Side-chain substitutions in a nanobody against a Cx9C protein

A tyrosine on a loop just beyond a helix was the landmark of this site, with a glutamine and an aspartate on the helix beside it. The target was mitochondrial Cx9C motif-containing protein 4 from Trichosporonaceae, and the binder was a 120-residue nanobody. All structures were modeled, so every effect on binding is a prediction rather than a measurement.

Target sequence: MSTQACQAEACAIQACLDRNGYNEAKCQSAVRKLYECCADMYARADAAGKSAEEAKSPSCPFPAIVQRKLKQFEREGV

Starting nanobody: QVQLVESGGGLVQPGGSLRLSCAASGFTISDHYVSWVRQAPGEGFEWVSSISSSGSVTDGDSAKGRFTTSRDDAKNTLYLQMSNLQPEDTGVYYCATLIISQEEGVSISWGQGTQVTVSS

Computed backbone of the complex, before any changes:
């Protein structure tokens, strides 16, 4: 069982694509959930005094990218 | 550079068998959830099967009982063994995986596909 942060959310995106004929528009809520998981991971690390580098996960982009994508989803109502 | 290259397609008669390969480079295939996906002429994409990082295989309806997905970690390659092929299996077969880039975010990497044609 993987212990990497947000790996389950990343896998859920591809499972959604499999079920929906790889129509990415239908799976944007799953993508949002990955970025939400990553933002939470970085927030918890910051509260614990850790840098983003110390908290990183292969399933998570850099914090600036995570925040940009989440703002985009908020504007689009996803 | 992430790359997926499918091969092994061809022309077979109904009832025949074919083994497709998906060679991965730029990433370790066993760290990823990877899918076989196909597209018949004039149709959308249809999920065929997937293999998880742990090696667990999940088959779509079209694959159950006829297709077997496996992975050779030493060769960084995914396989699709197809048997009892029928004309409705005709299409381009792709492997696809989610790639998460630190600087770009989430994307899907696709191969160029390999053509499978089943006809008498």
């Amino acid at each position: 069982m993987s212990t990497q942060a947000c790996q389950a959310e990343a896998c859920a995106i591809q499972a959604c694509l499999d079920r929906n004929g790889y129509n990415e528009a239908k799976c944007q809520s799953a993508v949002r959930k990955l970025y939400e998981c990553c933002a939470d991971m970085y927030a918890r690390a910051d509260a614990a005094g850790k840098s983003a580098e110390e908290a990183k996960s292969p399933s998570c982009p850099f914090p600036a990218i995570v925040q940009r994508k989440l703002k985009q989803f908020e504007r689009e109502g996803v | 550079q992430v790359q997926l290259v499918e091969s092994g397609g061809g022309l077979v008669q109904p009832g025949g068998s074919l083994r497709l390969s998906c060679a991965a480079s730029g990433f370790t295939i066993s760290d990823h959830y990877v899918s076989w996906v196909r597209q018949a002429p004039g149709e959308g994409f249809e999920w065929v099967s997937s293999i998880s990082s742990s090696g667990s295989v999940t088959d779509g309806d079209s694959a159950k009982g006829r297709f077997t997905t496996s992975r050779d970690d030493a060769k960084n390659t995914l396989y699709l063994q197809m048997s009892n092929l029928q004309p409705e299996d005709t299409g381009v077969y792709y492997c696809a995986t989610l790639i998460i880039s630190q600087e770009e975010g989430v994307s899907i990497s696709w191969g160029q596909g390999t053509q499978v044609t089943v006809s008498s």

Residues are numbered sequentially along each chain, not by an antibody scheme. Initially, the binder's framework lay against that tyrosine, Y22, while residues in and around CDR1 and CDR2 hydrogen-bonded to target Q14 and D18. CDR3 extended across the helices to the target loop running from S59 to F62. Each mutant was made from the best design so far, the baseline, and its substitutions were carried forward only where stated.

1. Y33F removed the hydroxyl from a CDR1 tyrosine that hydrogen-bonded to target D18 and met Q14 through both packing and a backbone hydrogen bond. The prediction was essentially no change from the baseline. F33 still lay against Q14 but made neither bond, suggesting that they were dispensable in this setting or offset by small adjustments elsewhere.

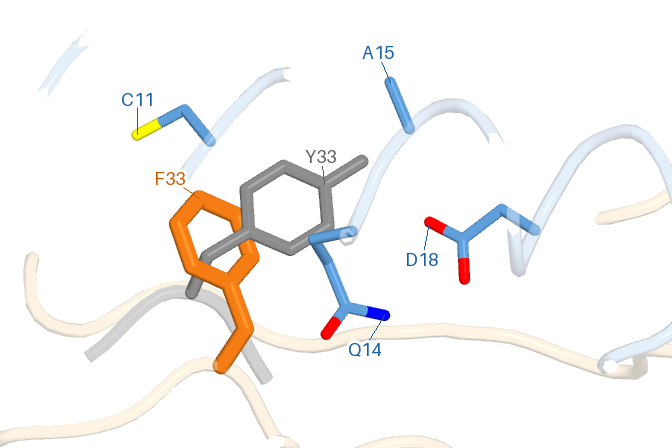
Y33F beside target Q14 and D18, with the old side chain gray, the new one orange and target residues blue. In every panel, a dashed line is a polar contact in that particular model; some don't hold up in repeat predictions, and the text doesn't count them.

2. S101N lengthened a polar CDR3 residue that only grazed target P61. Relative to the baseline, the modeled interaction was neither stronger nor weaker. Asparagine remained just as peripheral, so it probably had little to gain or disturb.

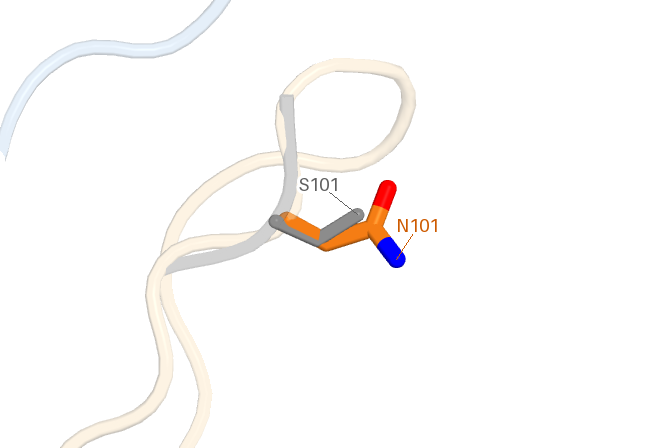
S101N, with no target residue near enough to be drawn.

3. G105I put a branched side chain on a CDR3 glycine in faint contact with target Y35, P61 and I65. Predicted affinity fell sharply. The mutant could not be placed reliably on the target. The loop may have needed glycine's small size or its freedom to adopt unusual backbone angles.

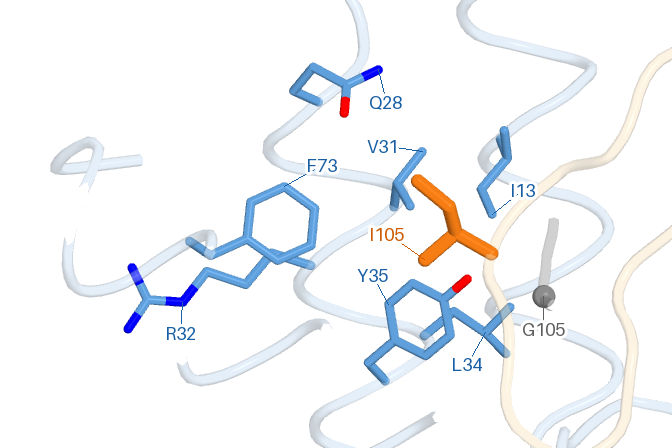
G105I laid onto the earlier pose, near target V31, L34 and Y35.

4. S35Y replaced a small CDR1 residue that hydrogen-bonded to target Q14, D18 and Y22. If tested, this mutant would be expected to finish far behind the baseline. No dependable binding mode emerged. Tyrosine also carries a hydroxyl, but its ring was probably too large for this enclosed polar position.

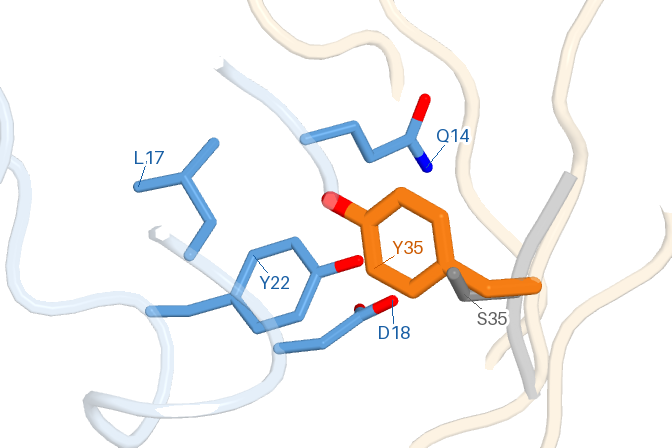
S35Y laid onto the earlier pose, among target Q14, D18 and Y22.

5. V34P introduced proline at a CDR1 position that just brushed target Q14. The computed result was no real departure from the baseline. P34 made no consistent target contact. Binder Y33 lost its bond to D18 while binder I100 gained packing on L34, and such shifts may have balanced out.

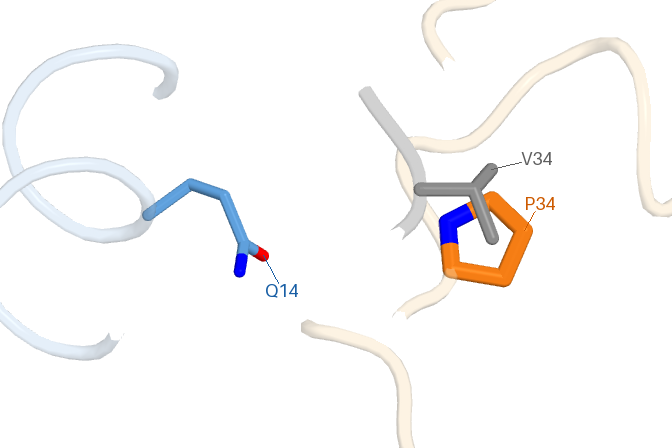
V34P near target Q14.

6. A96G removed a methyl group at the base of CDR3, where alanine rested on target Y22 and hydrogen-bonded to Q14 through its backbone. The substitution made the predicted interaction weaker. G96 had no lasting contact, and the bonds from binder S35 to Q14 and binder W47 to D18 also disappeared. The methyl group may have helped to seat this whole region.

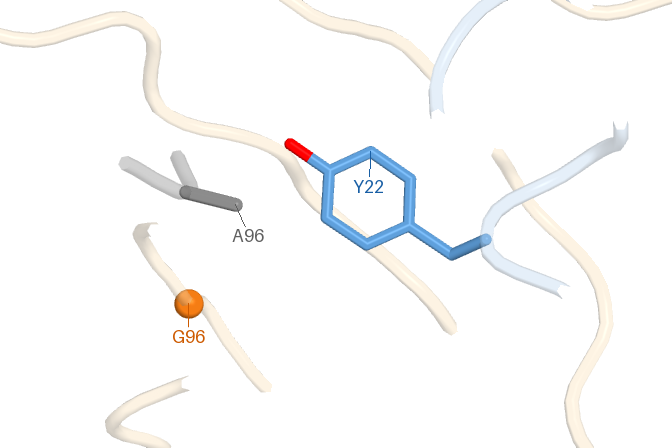
A96G near target Y22.

7. L98Y enlarged a CDR3 leucine that packed against target A10 and I13 and made a backbone hydrogen bond to Q14. Computed affinity went down. Y98 bonded to the backbone of A10 and lay along I13, Q14 and L17, but the backbone bond to Q14 was gone, as was binder I100's contact with C60. The ring apparently gained its contacts at the expense of the surrounding fit.

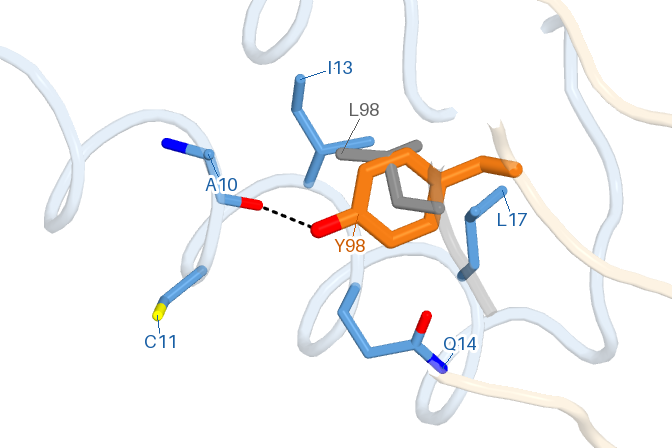
L98Y along target A10, I13, Q14 and L17.

8. I100L moved the branch point of a CDR3 side chain that nestled against target S59, C60 and P61. In a test, the mutant would be predicted to trail the baseline. Leucine retained only S59. The two residues are equally large and similarly hydrophobic, so shape was the likely difference.

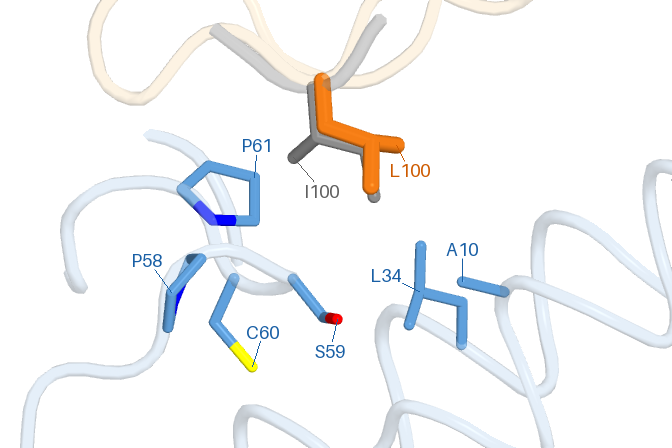
I100L beside target S59, C60 and P61.

9. I108Y placed an aromatic ring where a CDR3 isoleucine touched target L17. The models showed a regression from the baseline. Y108 kept L17 and reached E24, but binder L98 lost its contact with A10 and its backbone bond to Q14. The extra bulk may have eased CDR3 away from the helix.

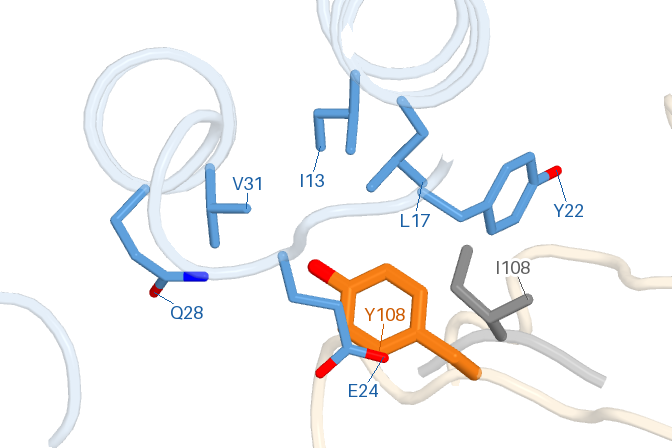
I108Y near target L17, Y22 and E24.

10. I100W put a much larger side chain in place of the isoleucine lying on target S59, C60 and P61. Relative to the baseline, predicted binding was weaker. Tryptophan settled on P58 and S59, and binder V106 stopped packing against target Y35. Like leucine, it gave up C60 and P61, suggesting that isoleucine's shape particularly suited this loop.

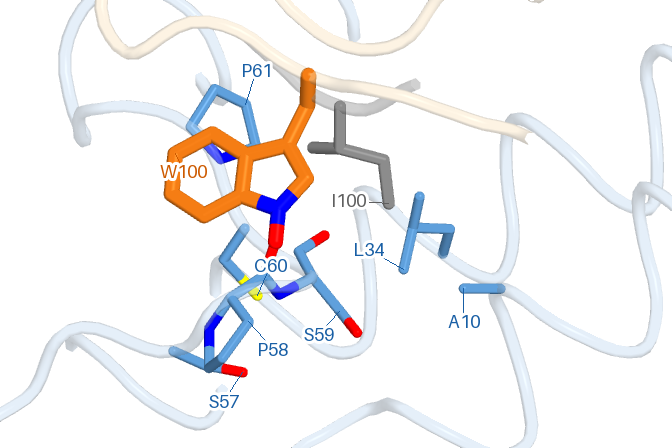
I100W beside the target loop from P58 to P61.

11. S35F exchanged the CDR1 serine bonded to target Q14, D18 and Y22 for a nonpolar ring. Modeled affinity dropped steeply. As with tyrosine, no trustworthy complex was obtained. The similar result with and without a hydroxyl pointed to ring size as the shared problem.

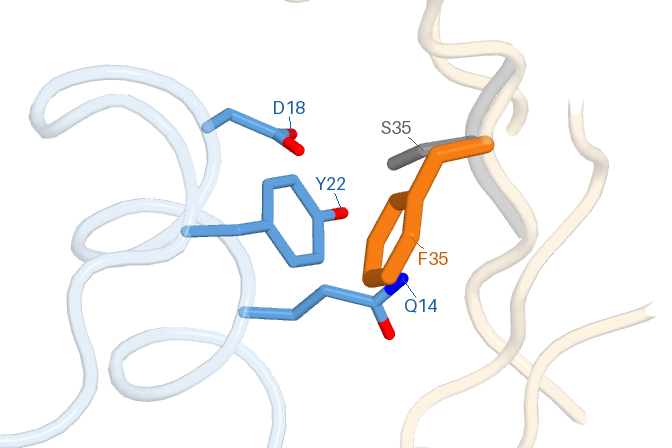
S35F laid onto the earlier pose, among target Q14, D18 and Y22.

12. E103Y replaced a CDR3 glutamate that leaned on target F62. If tested, it would be expected to come out level with the baseline. Tyrosine touched the same residue, implying that this contact neither required a negative charge nor benefited from a second aromatic ring.

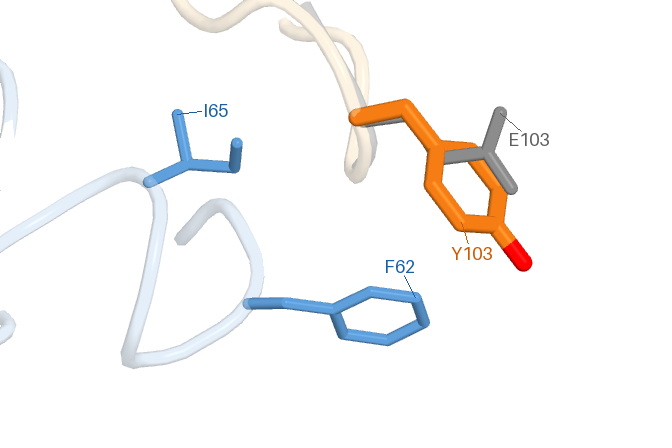
E103Y near target F62 and I65.

13. Y33V and S56T were made together. In CDR1, Y33 had engaged target Q14 and D18, whereas S56 in CDR2 had no regular contact. The pair was a predicted improvement and became the baseline. V33 kept only the packing on Q14, and T56 stayed clear of the target. Binder S35 and W47 gained packing on Y22, and I108 on E24, although other contacts were lost. These shifts did not clearly explain the gain, and neither substitution could be credited alone.

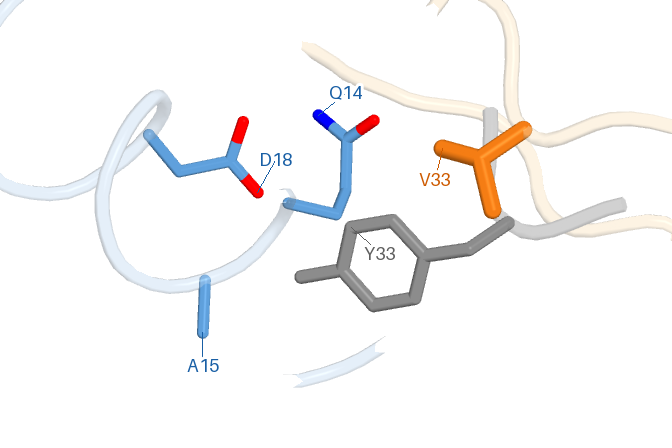
Y33V beside target Q14, A15 and D18.

14. V106P changed a CDR3 valine that packed on target V31 and Y35 and hydrogen-bonded to the latter through its backbone. The modeled interaction became stronger, and this mutant became the baseline. P106 lost that bond but sat against I13, L34 and Y35. Binder V33 and A96 regained backbone bonds to Q14, and binder S35 its bond to D18. The compact ring probably fitted the hydrophobic patch between the helices and may also have stiffened the loop.

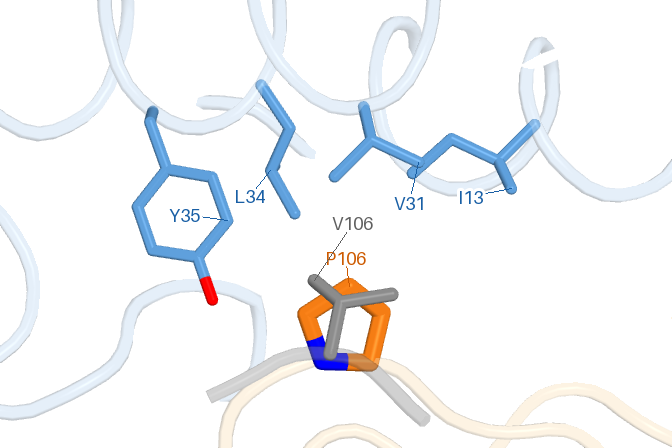
V106P among target I13, V31, L34 and Y35.

15. P106Y replaced that proline, seated on target I13, L34 and Y35, with a large aromatic residue. Predicted affinity was far lower. Y106 touched I13 and V31, hydrogen-bonded to E24 and restored the backbone bond to Y35. However, it left L34, and binder V33 and A96 lost their bonds to Q14. Since the smaller valine had been accommodated, bulk was probably a problem in addition to any lost rigidity.

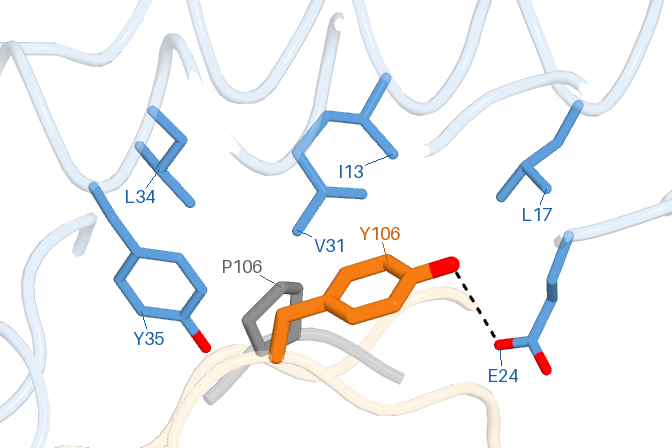
P106Y near target I13, E24, V31 and Y35.

16. V33Y restored the original CDR1 tyrosine in place of a valine that contacted only target Q14. The mutant was predicted to finish ahead of the baseline, and replaced it. Y33 now spread across C11, Q14 and A15 and bonded to D18. Binder D31 gained a backbone bond to Q7, while binder W47 bonded to D18 and touched R19. Tyrosine covered more of the helix than it had at the start, suggesting that its value depended on the pose adopted with T56 and P106 present.

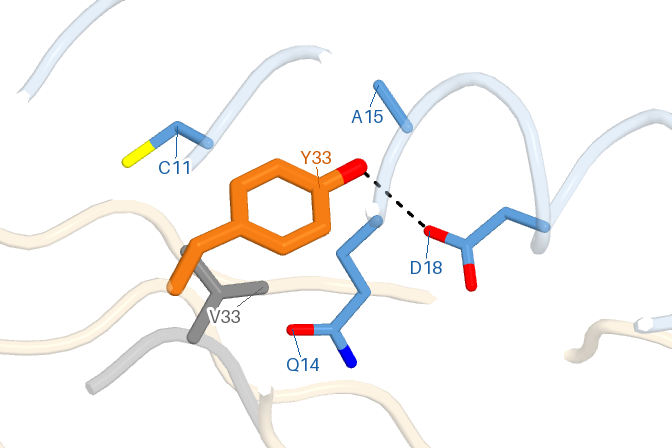
V33Y along target C11, Q14, A15 and D18.

17. S54G removed a CDR2 side chain that only skimmed target M1. The calculation indicated no appreciable change from the baseline. G54 made no persistent contact, and binder D31 lost its bond to Q7, so both interactions probably contributed little.

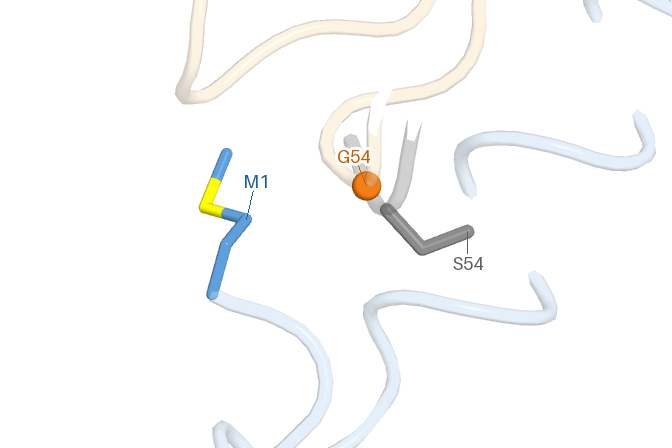
S54G near target M1.

The best design was mutant 16, which differed from the start only by S56T and V106P. It was predicted to bind far better than the starting nanobody, and its interface was modeled with confidence.

Final nanobody: QVQLVESGGGLVQPGGSLRLSCAASGFTISDHYVSWVRQAPGEGFEWVSSISSSGTVTDGDSAKGRFTTSRDDAKNTLYLQMSNLQPEDTGVYYCATLIISQEEGPSISWGQGTQVTVSS

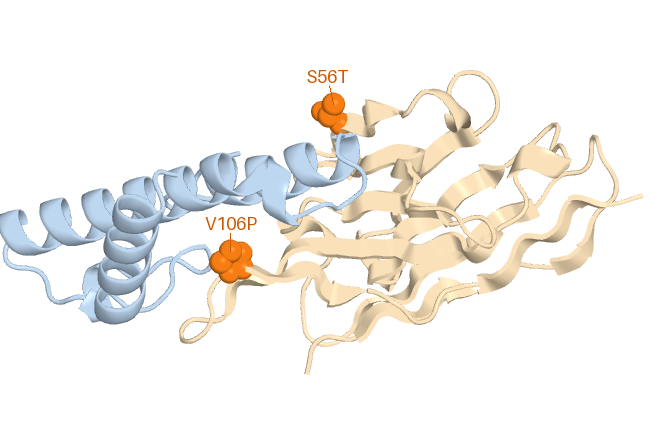
The final complex, with the target pale blue, the binder pale orange and the side chains that differ from the start as orange spheres.

The predictions favored a close polar fit around target Q14 and D18. This came from a small serine at binder position 35, supported by W47, S50 and the backbones of A96 and L98. Tyrosine was preferred to valine at 33 in the final setting, although its hydroxyl had seemed dispensable earlier. Framework residues V37, F45 and W110 supplied hydrophobic cover for target Y22.

In CDR3, the models favored compact, mostly nonpolar residues: alanine at 96, leucine at 98 against target A10 and I13, isoleucine at 100 against S59 to P61, glycine at 105, proline at 106 against I13, L34 and Y35, and isoleucine at 108 against L17. Binder Q102 paired its backbone with that of target F62. Positions 34, 54, 101 and 103 tolerated the substitutions tried, and the role of T56 remained unexplained. The changes to avoid, as predicted, were aromatic rings at binder positions 35, 98, 100, 106 and 108, isoleucine at 105, leucine at 100 and glycine at 96.